Designing a minibinder for Sigma-24

How can a small protein cover exposed hydrophobic side chains while also satisfying the charged groups beside them? That was the problem posed by this site on Sigma-24 from Marinilabiliaceae, a largely helical surface where aromatic, aliphatic and acidic residues lay close together. Burying a greasy group is usually favorable, but taking water away from a charge is costly unless something replaces it.

The target sequence, possibly a single domain of the protein, was: MVQSDKELVNQILEGDIQSFETLVNEFKERVMNICYSYTNDLSDAEDISQEVFVEIFKSLRKFKGESSLSTWVFRIASNKSLDHIRKQKRTKRGAGLTSYINDFKNNDWSVDHMNHPDEEMMQNQRKELLYKGLSKLSGRQKEAFVLTQIEGMNQQMVSKMMNTSVKSVESLVMRARKKLKAILEKQIKEYL

The starting binder, 64 residues long, was: SLMQFFKRIAAMSPEDRVRLARRLPREFDEVARRYEAGELDEPTAFSQLREIKRALMVVLAVSQ

All structures and outcomes here were computed rather than measured, so each verdict on binding is a prediction from a modelled interface.

The binder's first helix lay against target Ile17, Phe20 and their neighbors. Its second reached target Ile101 and Phe104, and its third ran from target Leu97 past Trp109 to Lys58. Each variant was made from, and compared with, the current lead, initially the starting design.

We begin with F6P, in the first helix, where binder Phe6 nestled among target Ile17, Phe20, Val54 and Phe57. Computed binding fell sharply, and the variant could not be placed reliably on the target. Proline probably did double damage, removing a ring from a hydrophobic cluster and interrupting the helix's backbone hydrogen bonds.

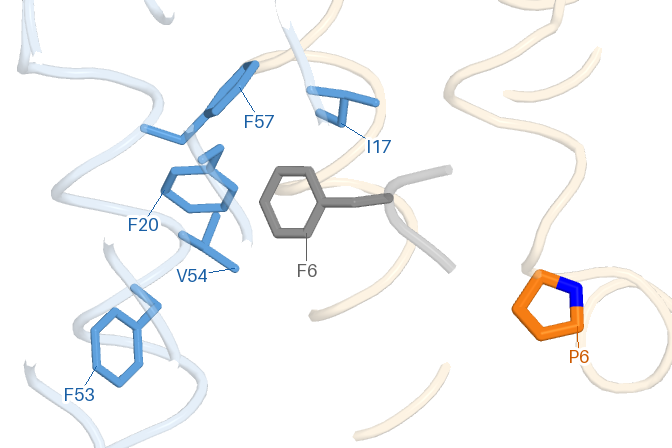
F6P, overlaid on the earlier pose by target Ile17, Phe20, Phe53, Val54 and Phe57, with the old side chain gray, the new one orange and target residues blue. Each close-up shows one of several predicted models, with close polar atoms joined by dashes; the text follows the consensus of the predictions, so the two can differ.

F28Y+Y35A altered the second helix, where binder Phe28 touched target Tyr100, Ile101 and Phe104, and binder Tyr35 touched target Leu97. Predicted binding was essentially unchanged, so the starting design stayed. The pose shifted: Tyr28 kept only target Phe104, Ala35 just grazed Leu97, and binder Arg22 and Arg54 left target Val111 and Gln50, respectively. The contacts did not explain why these losses cost so little.

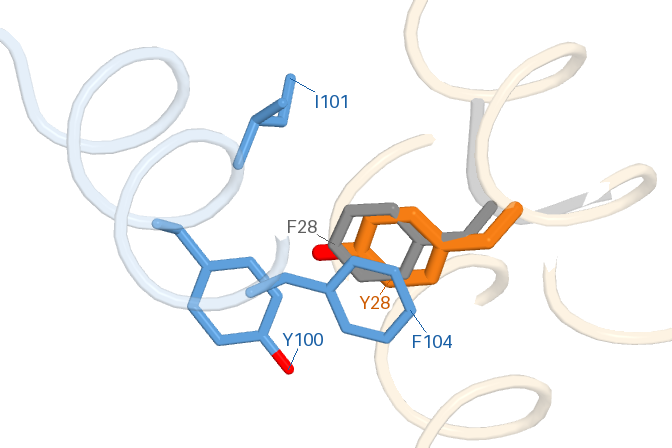
F28Y beside target Tyr100, Ile101 and Phe104.

E42D shortened a third-helix glutamate that rested against target Leu97. The modelled interface held about level, and the change was not kept. Asp42 scarcely reached the leucine, and binder Arg22 lost target Val111, suggesting that neither contact carried much weight.

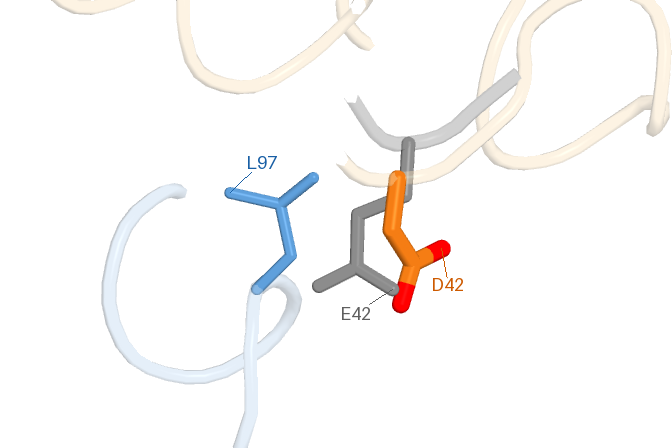
E42D beside target Leu97.

Y35W+F46W enlarged two binder aromatics: Tyr35, on target Leu97, and Phe46 of the third helix, on target Leu97 and Tyr100. The modelled interface improved, and this became the current lead. Both tryptophans retained those partners, with Trp35 adding target Ile101 and Trp46 adding target Gly96. Binder Arg50 gained a salt bridge to target Asp44 and settled against Asp47, while binder Glu42 left Leu97. The broader rings plausibly covered this patch more fully, though neither change could be credited alone.

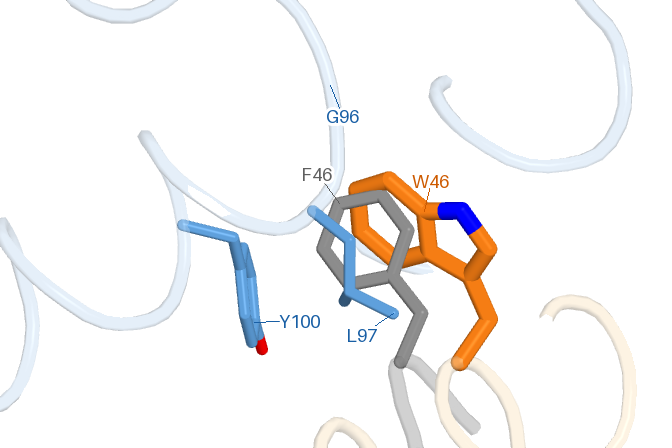
F46W beside target Gly96, Leu97 and Tyr100.

Next came L49M+R54Y, both in the third helix. Binder Leu49 sat against target Leu97, Tyr100 and Ile101, and binder Arg54 hydrogen-bonded to target Gln50. The pair was predicted to impair binding. Met49 kept the same neighbors, while Tyr54 leaned on Gln50 and hydrogen-bonded to the backbone of target Asp47. Binder Ala10 picked up target Ile17, but binder Arg50 lost target Asp44 and Tyr100. Removing a positive charge near acidic residues may have hurt, as may methionine's extra flexibility.

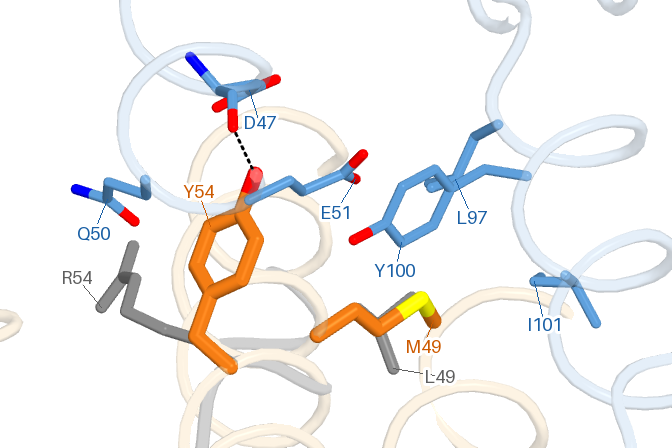
L49M+R54Y by target Asp47, Gln50, Glu51, Leu97, Tyr100 and Ile101, with the old binder overlaid on the new pose.

M3R+M57R replaced binder Met3, which touched target Phe20, Glu21 and Val24, and binder Met57, which touched target Glu51, Val54 and Trp109. This variant was expected to be a much weaker binder, and no dependable pose emerged. Although each site offered a glutamate, the methionines also covered nonpolar surface, where a charged group was probably costly to bury. This variant could not apportion the blame.

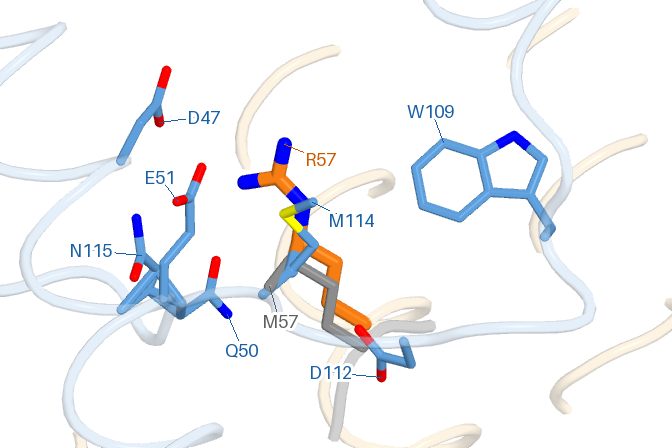
M57R among target Asp47, Gln50, Glu51, Trp109 and Met114.

A10I lengthened a first-helix alanine that had no persistent contact with the target. Computed binding went up, and the change joined the tryptophans in the current lead. Binder Ile10 now reached target Ile17, apparently extending the hydrophobic contact across a gap that a methyl group could not span.

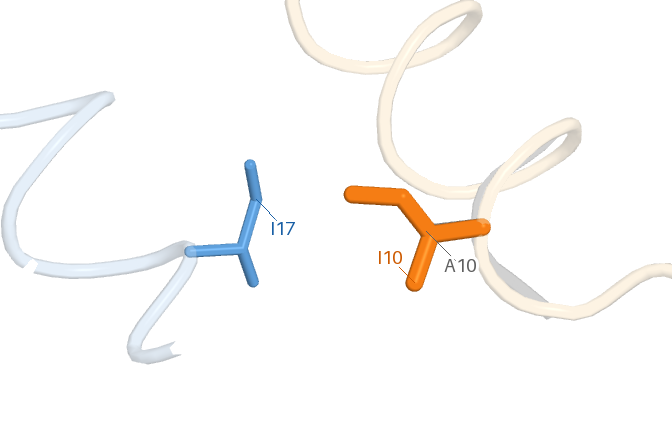
A10I beside target Ile17.

In S1E+V58A, the affected binder residues were the terminal Ser1, which brushed target Asn115, and Val58 of the third helix, which rested on target Val54. The modelled interface deteriorated greatly. Glu1 found no lasting partner, Ala58 hardly reached Val54, and binder Lys53 came away from target Trp109. Lost hydrophobic packing was a reasonable explanation, but the new negative charge could also have contributed.

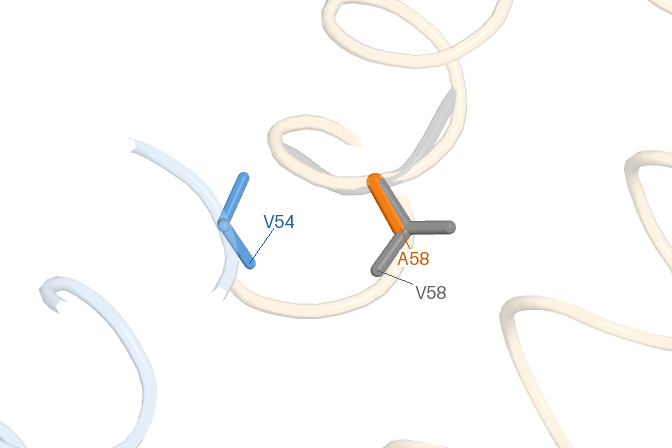
V58A beside target Val54, with the old binder overlaid on the new pose.

K53M changed a third-helix lysine that lay along target Tyr100, Phe104 and Trp109 and formed a salt bridge with target Glu51. Predicted binding dropped steeply, leaving no trustworthy pose. Methionine can mimic lysine's hydrocarbon stem but not its charged tip, so the pairing with the glutamate probably mattered.

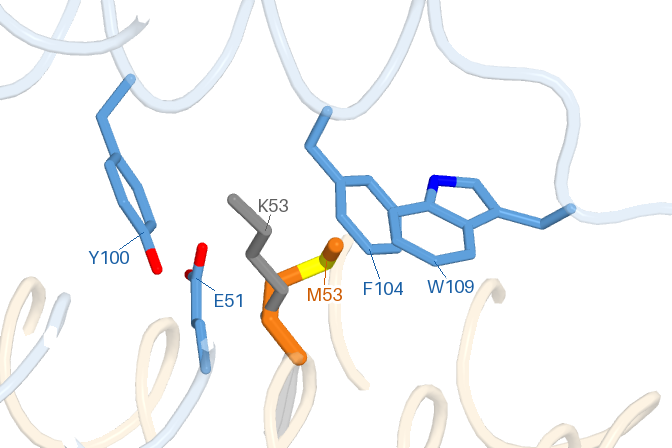
K53M, overlaid on the earlier pose by target Glu51, Tyr100, Phe104 and Trp109.

One helical turn away, R50H replaced an arginine that bridged to target Asp44 and Asp47 and touched target Ser43 and Tyr100. It was predicted to impair binding severely. His50 retained only Tyr100, and binder Arg54 lost its own salt bridge to Asp47. Histidine, shorter and mostly neutral, seemed unable to serve this acidic patch.

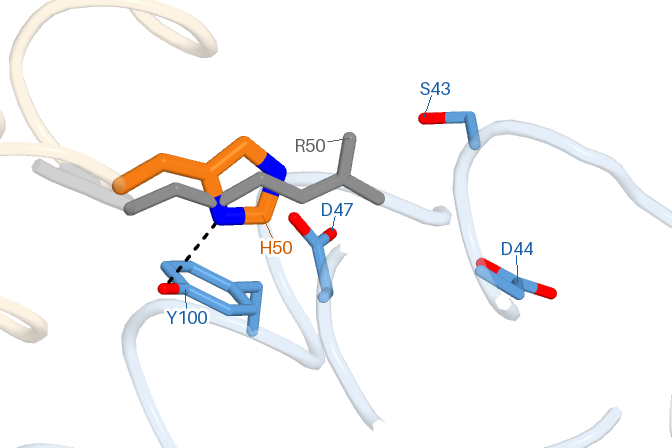
R50H beside target Ser43, Asp44, Asp47 and Tyr100.

V58H returned to the binder valine that sat on target Val54. Computed binding went far down, and the binder's placement became uncertain. A bulkier, polar ring probably fitted poorly here. Together with the earlier alanine variant, this suggested a preference for a nonpolar group of about valine's size.

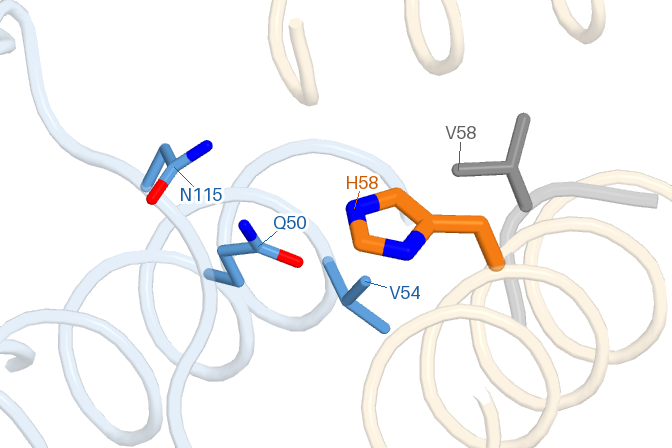
V58H beside target Gln50, Val54 and Asn115.

R50F+L60E changed binder Arg50, the partner of target Asp44 and Asp47, and binder Leu60, which lay on target Trp109 farther along the third helix. A far weaker binder was predicted. Phe50 touched target Asp47 and Tyr100 but could form no salt bridges, and binder Arg54 again lost its bridge to Asp47. Glu60 still met Trp109. The lost charge pairing echoed the histidine result, although a carboxylate against tryptophan may have added a penalty.

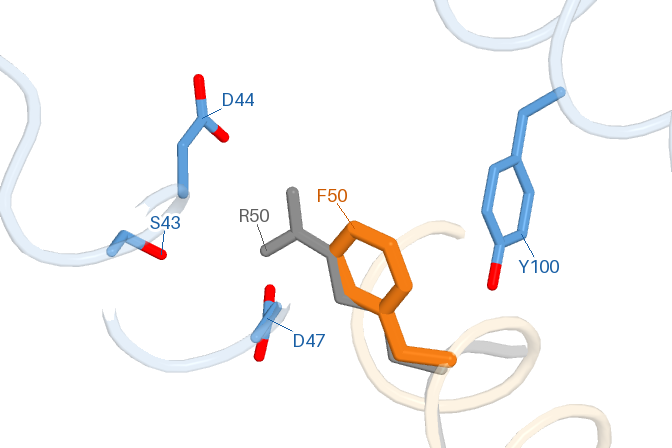
R50F beside target Ser43, Asp44, Asp47 and Tyr100.

A21L enlarged a second-helix alanine that only skimmed target Val111. The modelled interface deteriorated. Leu21 made no consistent target contact, while binder Arg50 and Arg54 both lost their salt bridges to target Asp47. The added bulk may have disturbed the third helix indirectly.

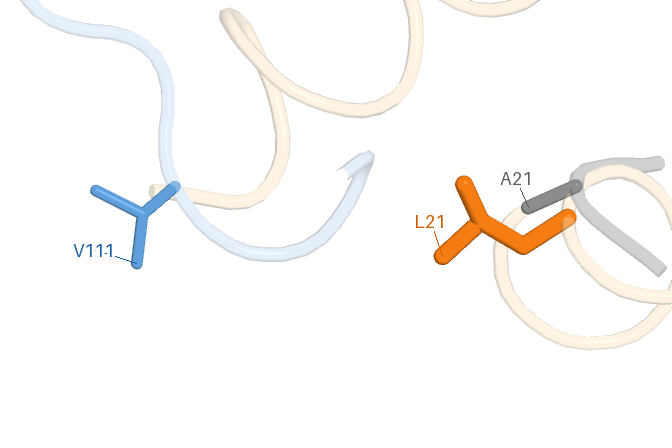
A21L beside target Val111.

With F28W, a larger ring replaced the binder phenylalanine lying against target Tyr100, Ile101 and Phe104. Computed binding went down. Trp28 had the same partners, and binder Arg54 lost its bridge to target Asp47. Tyrosine had been tolerated here in a paired change, so perhaps the wider indole nudged the binder without reaching anything new.

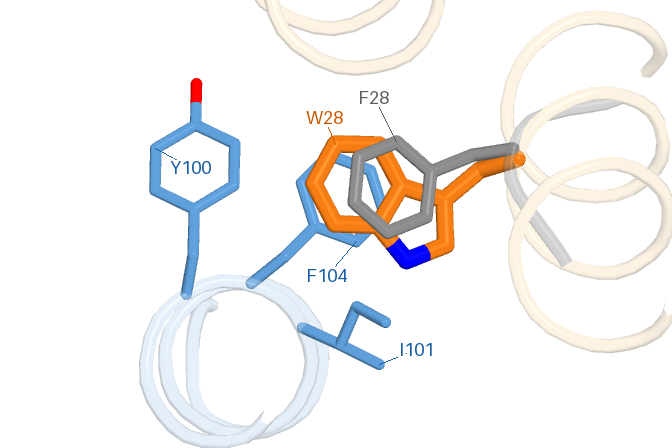
F28W by target Tyr100, Ile101 and Phe104, with the old binder overlaid on the new pose.

L2Y altered the start of the first helix, where binder Leu2 lightly touched target Gln50, Phe53 and Val54. The variant was expected to be a weaker binder. Yet Tyr2 pressed against target Gln50, Val54 and His116 and hydrogen-bonded to the Gln50 backbone. These fuller contacts did not account for the outcome.

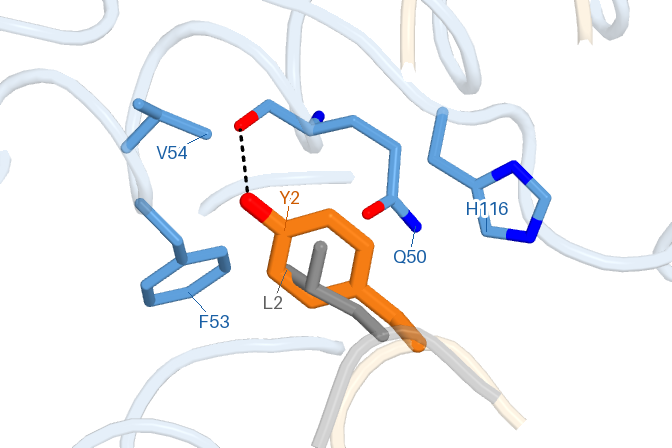
L2Y beside target Gln50, Phe53, Val54 and His116.

F5L trimmed a first-helix phenylalanine with no regular partner on the target. It was predicted to improve binding and was carried into the current lead. Leu5 had no such partner either, so direct contacts offered no explanation. One possibility was that leucine let the binder's own helices settle more favorably.

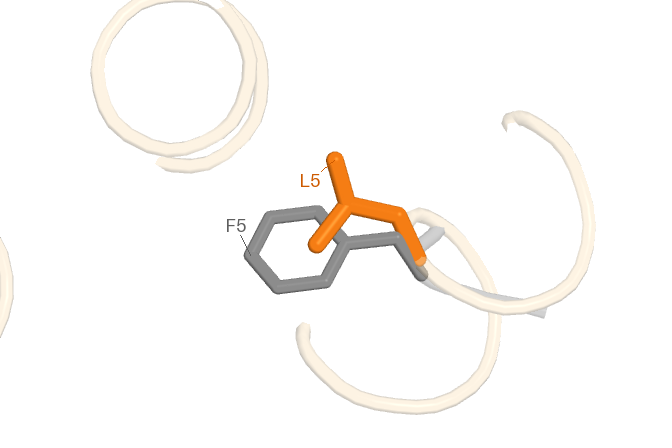
F5L, with the old binder overlaid on the new pose and no target residue near enough to draw.

M3R was then tried alone, at a binder methionine now touching target Ile17, Phe20, Glu21 and Val24. The modelled interface deteriorated drastically, with no credible pose. Arginine here was thus damaging without M57R, probably because one nearby glutamate could not repay the burial of a charge among hydrophobic residues.

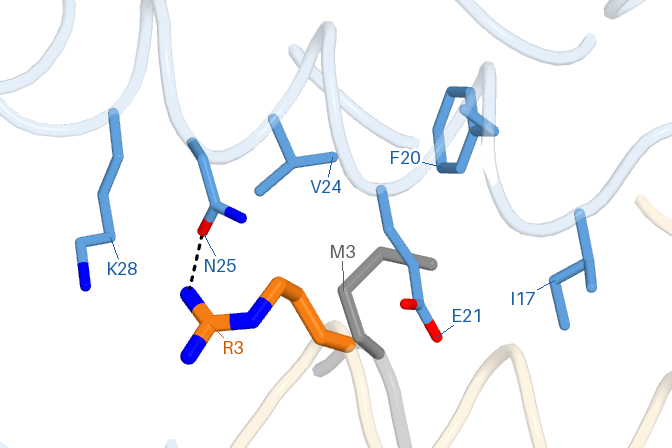
M3R among target Ile17, Phe20, Glu21, Val24, Asn25 and Lys28.

K53R+L60M made two changes in the third helix. Binder Lys53 now bridged to target Glu51 and Asp103 while lying along Tyr100, Phe104 and Trp109, and binder Leu60 touched target Trp109 and Met114. Computed binding declined. Arg53 kept the aromatics and Glu51 but lost Asp103, and Met60 kept leucine's partners. Binder Pro25 gained target Phe104, and binder Arg50 gained a hydrogen bond to target Ser43. Lysine's compact tip may have fitted better between the acids, though the methionine's effect was not isolated.

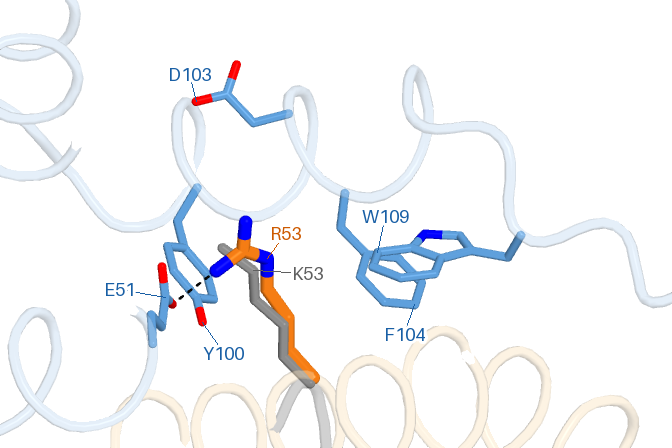
K53R beside target Glu51, Tyr100, Asp103, Phe104 and Trp109.

The best design overall carried F5L+A10I+Y35W+F46W. Its interface was modelled with confidence, and it was expected to be a much stronger binder than the starting design.

Its sequence was: SLMQLFKRIIAMSPEDRVRLARRLPREFDEVARRWEAGELDEPTAWSQLREIKRALMVVLAVSQ

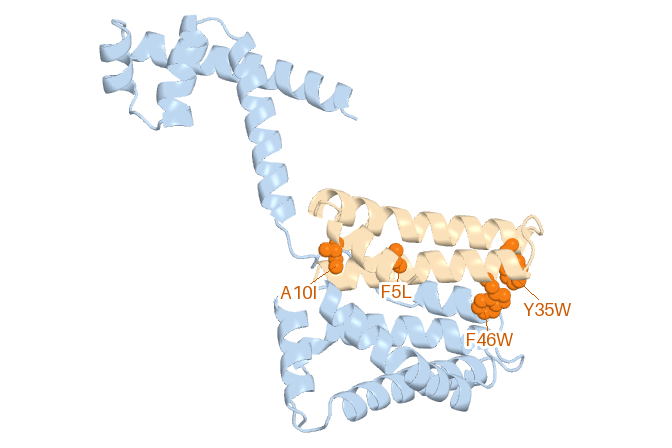
The whole final complex, with the target pale blue, the binder pale orange and side chains that differ from the start as orange spheres.

So what did this target want? The predictions favored broad aromatics at binder positions 35 and 46, tested as a pair of tryptophans, around target Leu97, with binder Phe28 and Leu49 retained nearby. Over target Ile17, Phe20, Val54 and Phe57, they favored a nonpolar binder face of Met3, Phe6, Ile10 and Val58. Binder Met57 and Leu60 remained hydrophobic against target Trp109, and leucine was preferred at binder position 5 for reasons the contacts left open.

The predictions also favored long, positive side chains facing the acids: binder Arg50 for target Asp44 and Asp47, binder Lys53 for target Glu51 and Asp103, and, less certainly, binder Arg54 for target Asp47 and Gln50. They argued against removing those charges, putting proline in the first helix, or placing charged or polar groups on the hydrophobic face. Extra bulk at binder positions 2 and 21, and tryptophan at 28, were also disfavored. Larger side chains were predicted to help where they reached new nonpolar surface and left the salt bridges intact.